# Reading a minibinder interface on a clostridial repressor

The target was a transcriptional repressor from Clostridia, possibly a single domain of the full protein.

Target sequence: MTRQKKIILDVLKAVNTHPTAEWIYQEAKQQIPGLSLGTVYRNLNLLRDNGEIMELNYGSSQSHFDGNAANHYHFQCRNCGEVFDLELPLIKNIETKASGVDGHKIEGHRLEFYGLCKTCLSRQAWE

The starting design was a minibinder of 72 residues.

Starting sequence: QFDQDFNGDDDDMDRFFRQIDEEYGRNRDYARPLNQFYEQFFRDYERLGGTARSARIALRRALDDFFRRIRQ

This is the structural model for those sequences.
């Protein structure tokens, strides 16, 4: 693993939020003089492809990243846009139910959830 | 016209990213367009298969949009 990739990974793993590439760039460039934003994007994509981090897209123009690569669910509020870790255990048997549909070996899944967060939902009830 | 000799391999990508950051990365007016450029480039690059050819196609599209954004 290159030093740049390690620093970017360490920056991301040091937080429990879901930062953007821009936020990671501002943190990492403090340790890597001359780091470009494009290099940050390239390394984040390599880390994601290697299964070391997770990318959260939700159809937005700007991806967010999670240093916890173990499969787990996320939820995005369609009102405030914030992305939360969802305290739902992985749903059993999705891969099994999908197995054999077209003869594929299905080894995993990702699900993206959306709706209204608790705060936005309670604000809507008052208004 | 910006870097029309781009071949799309990793070393060429890194050189190009340094060049674009040098040219546009110091001006805060370009911060949002520059992030949009990288988001678009890598999204298209990967959708198209992540090859040198994919990078050339993705770069052309992302640069056209980037220059449109900063000129308008």
């Amino acid at each position: 693993m290159t030093r740049q990739k390690k620093i970017i990974l360490d920056v991301l793993k040091a937080v429990n939020t879901h930062p953007t590439a821009e936020w990671i760039y501002q943190e990492a460039k403090q340790q890597i003089p001359g780091l470009s934003l494009g290099t940050v994007y390239r390394n984040l994509n390599l880390l994601r492809d290697n299964g070391e981090i997770m990318e959260l897209n939700y159809g937005s123009s700007q991806s967010h990243f999670d240093g916890n690569a173990a499969n787990h669910y996320h939820f995005q509020c369609r009102n405030c846009g914030e992305v939360f870790d969802l305290e739902l255990p992985l749903i059993k048997n999705i891969e099994t139910k999908a197995s054999g549909v077209d003869g594929h070996k299905i080894e995993g899944h990702r699900l993206e959830f959306y709706g209204l967060c608790k705060t936005c939902l309670s604000r809507q009830a008052w208004e | 016209q910006f870097d029309q000799d781009f071949n799309g391999d990793d070393d060429d990508m890194d050189r190009f990213f340094r060049q674009i950051d040098e040219e546009y990365g110091r001006n805060r007016d370009y911060a949002r367009p520059l992030n949009q450029f990288y988001e678009q480039f890598f999204r298209d690059y990967e959708r198209l298969g992540g090859t040198a050819r994919s990078a050339r196609i993705a770069l052309r599209r992302a640069l056209d949009d980037f220059f449109r954004r900063i000129r308008q």

The site was largely helical, taking in the target's E22 and a stretch from L37 to D49 that included G38, Y41, R42 and R48. Beside these lay E55 in a strand and the loop residues S36, S61, Q62 and S63. The binder faced the site with its first two helices.

Nothing here was measured: the structures were modelled, and every effect on binding was a computed judgment of the modelled interface. Each mutant was built from the best design so far, called the current lead, and compared with it.

## 1. D14Y and F17S

Both mutations fell in binder helix 1, where D14 formed a salt bridge with target R42 and F17 lay against target G38. The pair was predicted to impair binding severely and was dropped. The mutant could not be placed reliably on the target. It had lost a negative charge and a large nonpolar surface together, so either loss could have been responsible.

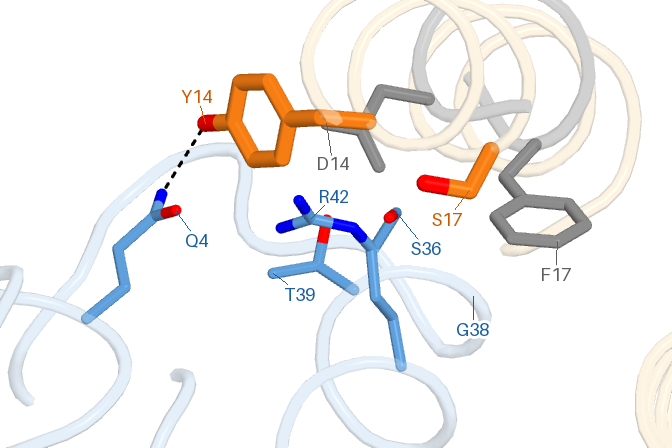
D14Y and F17S near target S36, G38, T39 and R42, with old side chains in gray, new ones in orange and target residues in blue. Here and below, any dashes link polar atoms that lie close in one sampled model; the text follows the consensus of the predictions, so the two can differ.

## 2. D14W and Y38F

Binder D14, the partner of target R42, became tryptophan. In helix 2, Y38, which covered target L37, G38 and Y41, lost its hydroxyl group. This mutant underperformed badly in silico and was discarded. Its binding geometry was uncertain. Removing the salt bridge seemed the more drastic change, but the hydroxyl's contribution could not be separated from it.

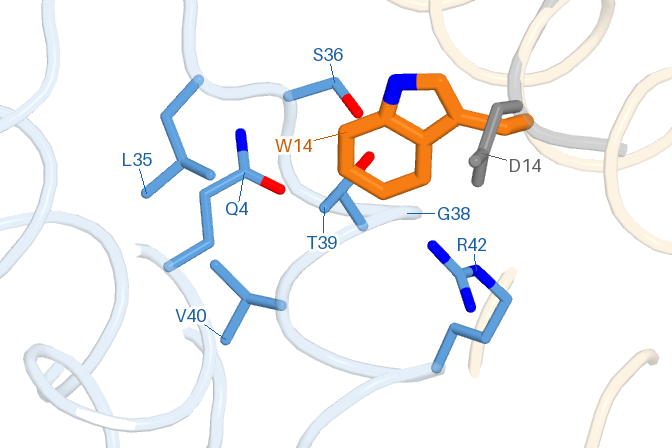
D14W, overlaid on the current lead's pose, near target S36, G38, T39 and R42.

## 3. F42V

Binder F42, in helix 2, rested against target Y41 and R42. With valine there, the design was predicted to bind much more weakly, and phenylalanine stayed. No dependable model of the complex emerged. Valine is short and branches close to the backbone, so it probably could not reach the surface the ring had covered; it also suits helices less well.

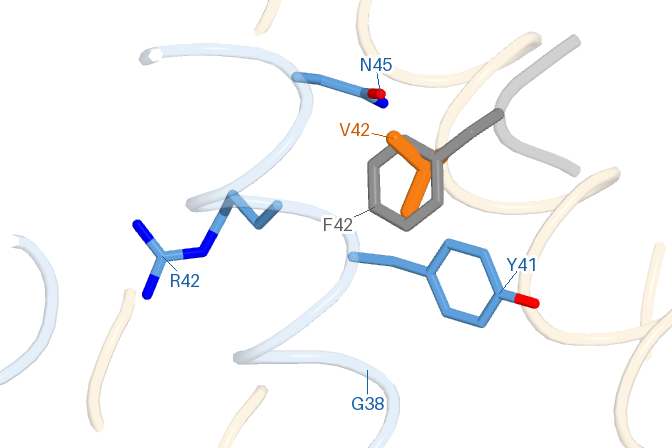
F42V beside target G38, Y41, R42 and N45.

## 4. F17P

Proline replaced binder F17, the helix 1 ring that lay over target G38. The mutation was predicted to impair binding and was not kept. The binder's position became uncertain. Glycine has no side chain, leaving room for a ring to settle against the target's backbone. Proline probably gave up that fit, and it may also have bent the helix.

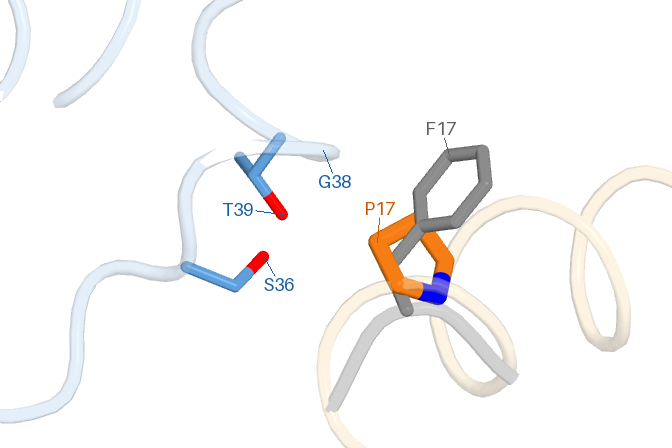
F17P, overlaid on the current lead's pose, near target S36, G38 and T39.

## 5. D14W

This time binder D14, with its salt bridge to target R42, became tryptophan without any other change. Predicted binding fell sharply, and the mutant was rejected. There was no trustworthy arrangement to inspect, but D14W was evidently enough to cause a loss like that of mutant 2. Both aromatic replacements at this position had removed a carboxylate and added bulk, suggesting that a small acid suited the arginine better.

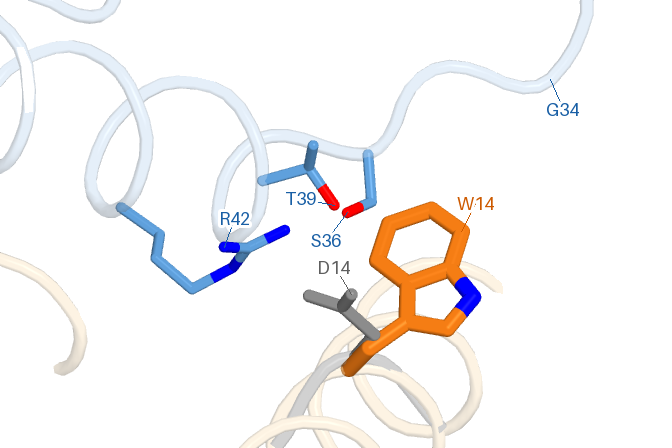
D14W, overlaid on the current lead's pose, near target S36, T39 and R42.

## 6. F42M

Methionine was tried in place of binder F42, against target Y41 and R42. It underperformed in silico and was set aside, although the loss was smaller than with valine. Docking was again unreliable. A long, flexible side chain may have supplied some of the missing nonpolar surface without matching the flat face of a ring.

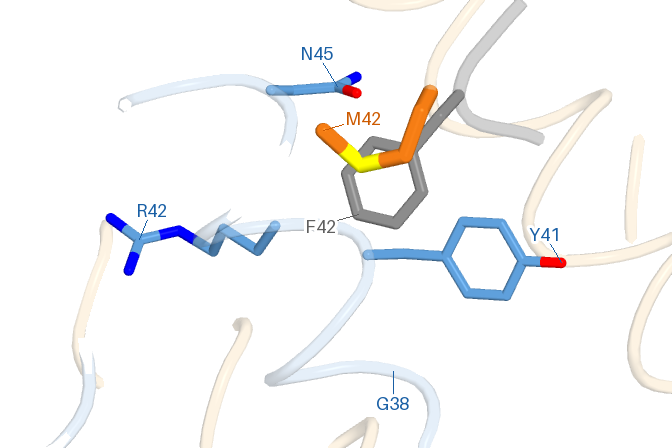
F42M beside target G38, Y41, R42 and N45.

## 7. F17H

Histidine took the place of binder F17 over target G38. The mutant was predicted to bind more weakly, so the current lead stood. Its contacts could not be assigned with confidence. Histidine is aromatic but smaller and more polar than phenylalanine. Together with the proline result, this suggested a need for a broad nonpolar surface here.

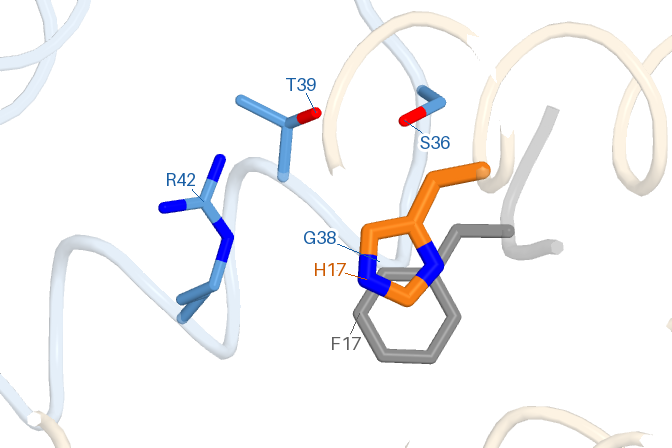
F17H near target S36, G38, T39 and R42.

## 8. L34T

Binder L34, in helix 2, only grazed target L37. Changing it to threonine left predicted binding essentially unchanged, and leucine was retained. Threonine made the same glancing contact, which suggested that the interface depended little on this side chain.

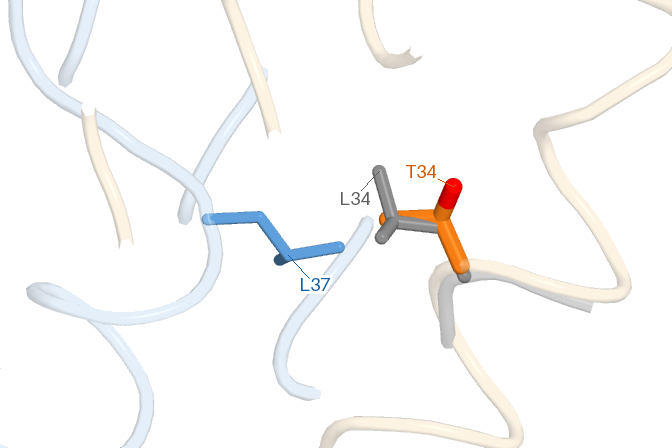
L34T next to target L37.

## 9. E39F

Binder E39, in helix 2, hydrogen bonded to target Y41 and the backbone of S63, while leaning against Y41 and Q62. Phenylalanine was predicted to impair binding and was not adopted. The model settled on no convincing placement. A phenyl ring cannot reproduce a carboxylate's hydrogen bonds, and its extra nonpolar surface apparently did not compensate.

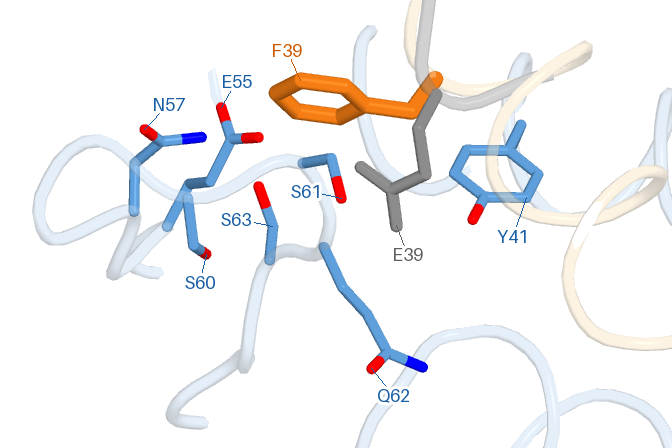
E39F among target Y41, E55, N57 and residues S60 to S63.

## 10. F42H and R43V

Two neighbours in binder helix 2 changed: F42, which met target Y41 and R42, and R43, which brushed target N57, S60 and S61. The double mutant was predicted to bind far more weakly and was dropped. Where it would sit remained unclear. Losing F42 was a plausible cause, given the earlier results there, but R43V could also have contributed.

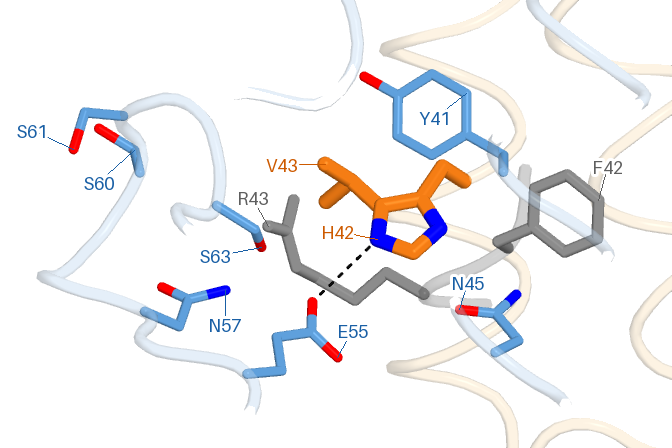
F42H and R43V near target Y41, N45, N57, S60 and S61.

## 11. D21E

Binder D21, in helix 1, touched target S36 and hydrogen bonded to the backbone of L37. Glutamate, longer by one methylene group, was predicted to improve binding, and this mutant became the current lead.

Binder E21 lay against both S36 and L37 of the target and hydrogen bonded to the backbone of L37 and G38. Backbone NH groups at the start of a helix lack partners within that helix and welcome a carboxylate. The extra reach probably let the same charge engage them more fully.

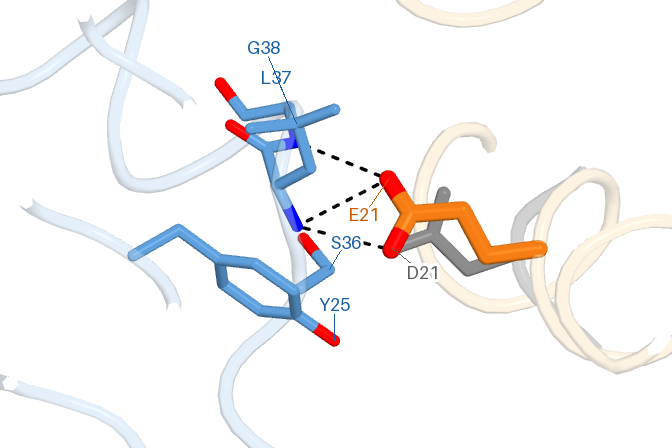
D21E beside target Y25, S36, L37 and G38.

## 12. Y38W and F42P

Both mutations altered rings in binder helix 2. Y38 covered target L37, G38 and Y41, while F42 now touched target Y41, R42 and N45. The combination underperformed by a wide margin in silico and was rejected. No well-defined complex was obtained. Proline could have disrupted the helix and tryptophan could have crowded the interface, but the two effects were not separable.

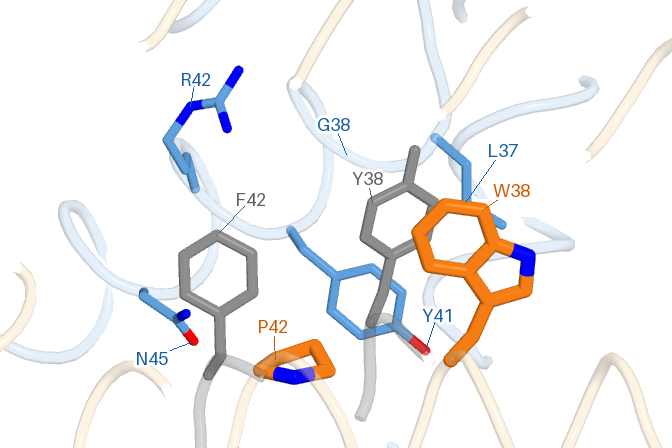
Y38W and F42P near target L37, G38, Y41, R42 and N45.

## 13. D12N

Binder D12, in helix 1, had no persistent contact with the target. Its neutral counterpart, asparagine, outperformed it in silico, and D12N joined D21E in the current lead. N12 made no lasting contact either, so the contacts did not explain the gain. One possibility was reduced repulsion within an aspartate-rich stretch of the binder.

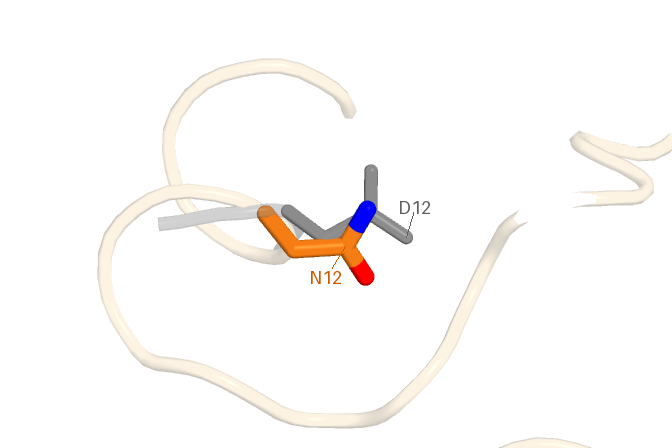
D12N, with no target residue close enough to be drawn.

## 14. E39Y

In the current lead, binder E39 hydrogen bonded to target Y41 and to the side chain and backbone of S63. It also touched Y41 and Q62 and sat near the like-charged E55. The tyrosine mutant was predicted to bind more weakly, so glutamate remained.

Binder Y39 lay against target Y41 and S61 and hydrogen bonded to N57 and the backbone of S60, while binder N35 gained contact with Y41. These new interactions apparently did not repay the loss of the original hydrogen bonds, which phenylalanine could not have supplied either.

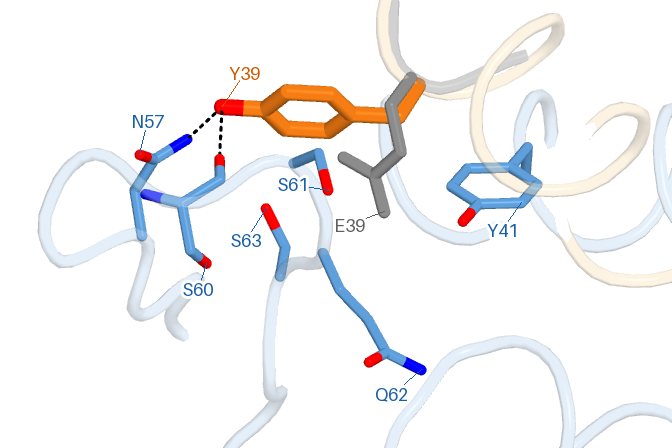
E39Y among target Y41, N57 and residues S60 to S63.

## 15. A31R and E46R

Two arginines entered binder helix 2. A31 had no regular target contact, whereas E46 formed a salt bridge with target R48 but sat near the like-charged D49. Together the mutations were predicted to improve binding, and both passed into the current lead.

Binder R31 just reached target E22. R46 formed a salt bridge with target D49 and lay along R48 despite their shared charge. The reversal thus exchanged one attraction and one repulsion for another of each, perhaps with better geometry. Neither mutation was tested alone, so the gain belonged to the pair.

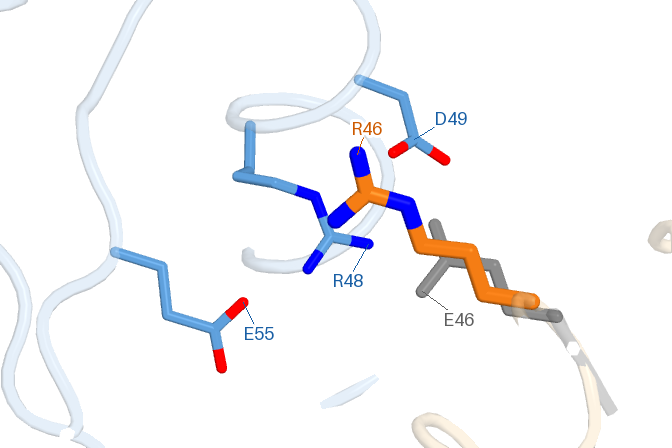
E46R near target R48, D49 and E55.

## 16. N35H

Binder N35, in helix 2, hydrogen bonded to target E22 and Y41. Histidine performed about equally in silico and was not carried forward. It kept those bonds, added one to target Q62, and pressed against E22, L37 and Y41. Meanwhile binder E39 lost its bond to the side chain of target S63, along with its unfavorable closeness to E55. Gains and losses may simply have cancelled.

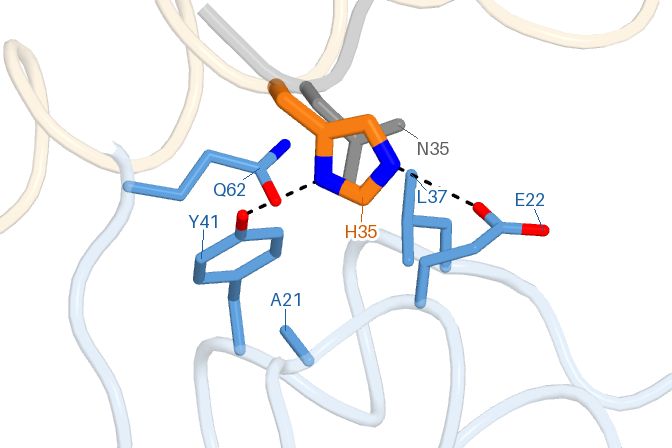
N35H among target A21, E22, L37, Y41 and Q62.

## 17. Y38N

Asparagine replaced binder Y38, the ring spanning target L37, G38 and Y41. Binding was predicted to weaken, and tyrosine was kept.

The smaller residue touched only target Y41. Binder E21 lost its contact with target L37 and its bond to the G38 backbone, though it gained a bond to Y25. Binder N35 lost its bond to target Y41 and moved against E22. The ring therefore seemed both to cover the target and to help position neighbouring polar groups.

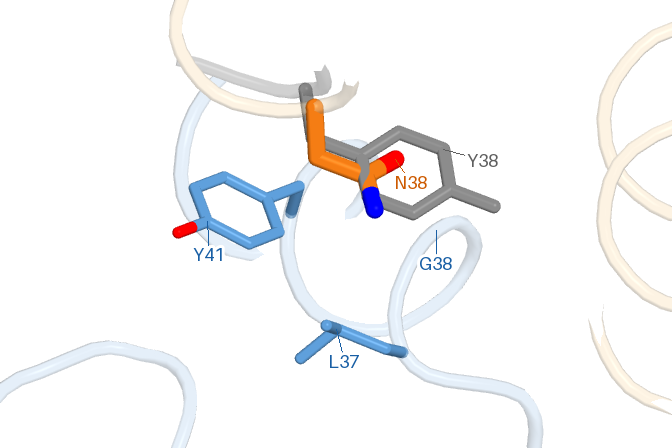
Y38N beside target L37, G38 and Y41.

## 18. Q19R and N35H

Binder Q19, in helix 1 and without a stable target contact, was mutated along with N35, the partner of target E22 and Y41. Predicted binding hardly moved, and neither mutation was retained. R19 found no steady partner. Binder H35 and E39 behaved as in mutant 16, and binder L34 settled against target L37. Since N35H alone had been neutral, Q19R appeared to add little.

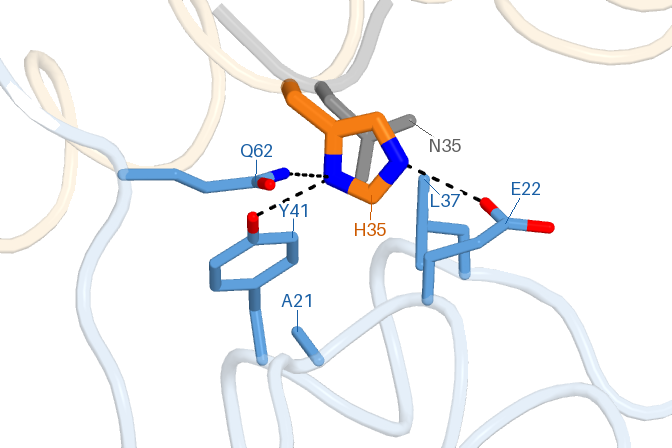
N35H, in the double mutant, among target A21, E22, L37, Y41 and Q62.

## 19. D44E

Binder D44, in helix 2, made no sustained contact with the target. Glutamate was predicted to make no appreciable difference, and the current lead stayed as it was. E44 also lacked a regular partner, so its extra length presumably had nothing to reach.

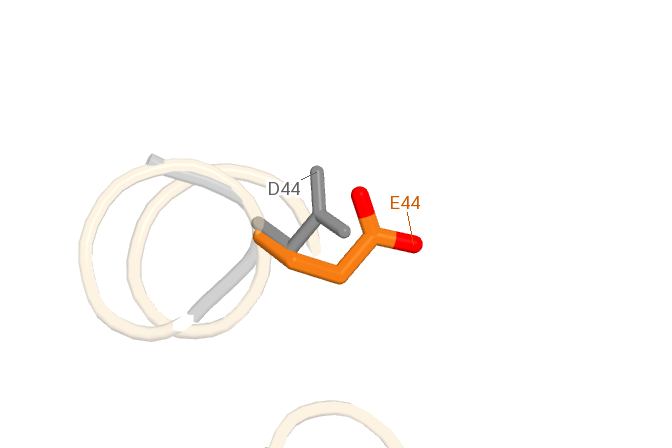
D44E, with no target residue close enough to be drawn.

## What the predictions favored

The best design was mutant 15, carrying D12N, D21E, A31R and E46R. It had a confidently modelled interface and was predicted to bind far more tightly than the starting design.

Final sequence: QFDQDFNGDDDNMDRFFRQIEEEYGRNRDYRRPLNQFYEQFFRDYRRLGGTARSARIALRRALDDFFRRIRQ

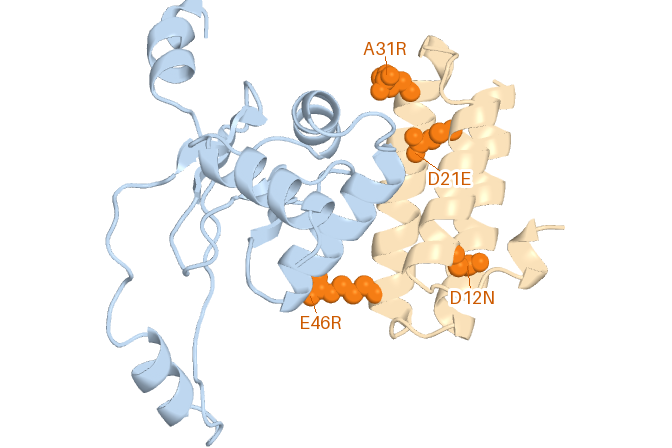
The final complex, with the target in pale blue, the binder in pale orange and side chains that differ from the start as orange spheres.

The predictions favored a core of large aromatic binder residues: F17 over target G38, Y38 across target L37, G38 and Y41, and F42 against target Y41, R42 and N45. Every smaller, more polar or more flexible residue tried alone at these positions lowered predicted binding.

Around that core, they favored well-placed carboxylates. Binder D14 paired with target R42 and bonded to T39, E21 reached the target backbone at L37 and G38, and E39 bonded to target Y41 and S63. Binder D10 and M13 also met target R42, though neither was varied. Position 35 accepted either asparagine or histidine as a hydrogen-bonding partner for target E22 and Y41.

At the edges, the binder's arginines at 31 and 46, near target E22 and D49, were favored as a pair, and asparagine was preferred at 12 for reasons the contacts left open. The mutations at 19, 34 and 44 mattered little. The predictions argued most clearly against replacing binder D14 or E39 with aromatic residues, shrinking the core rings, or putting proline in their place.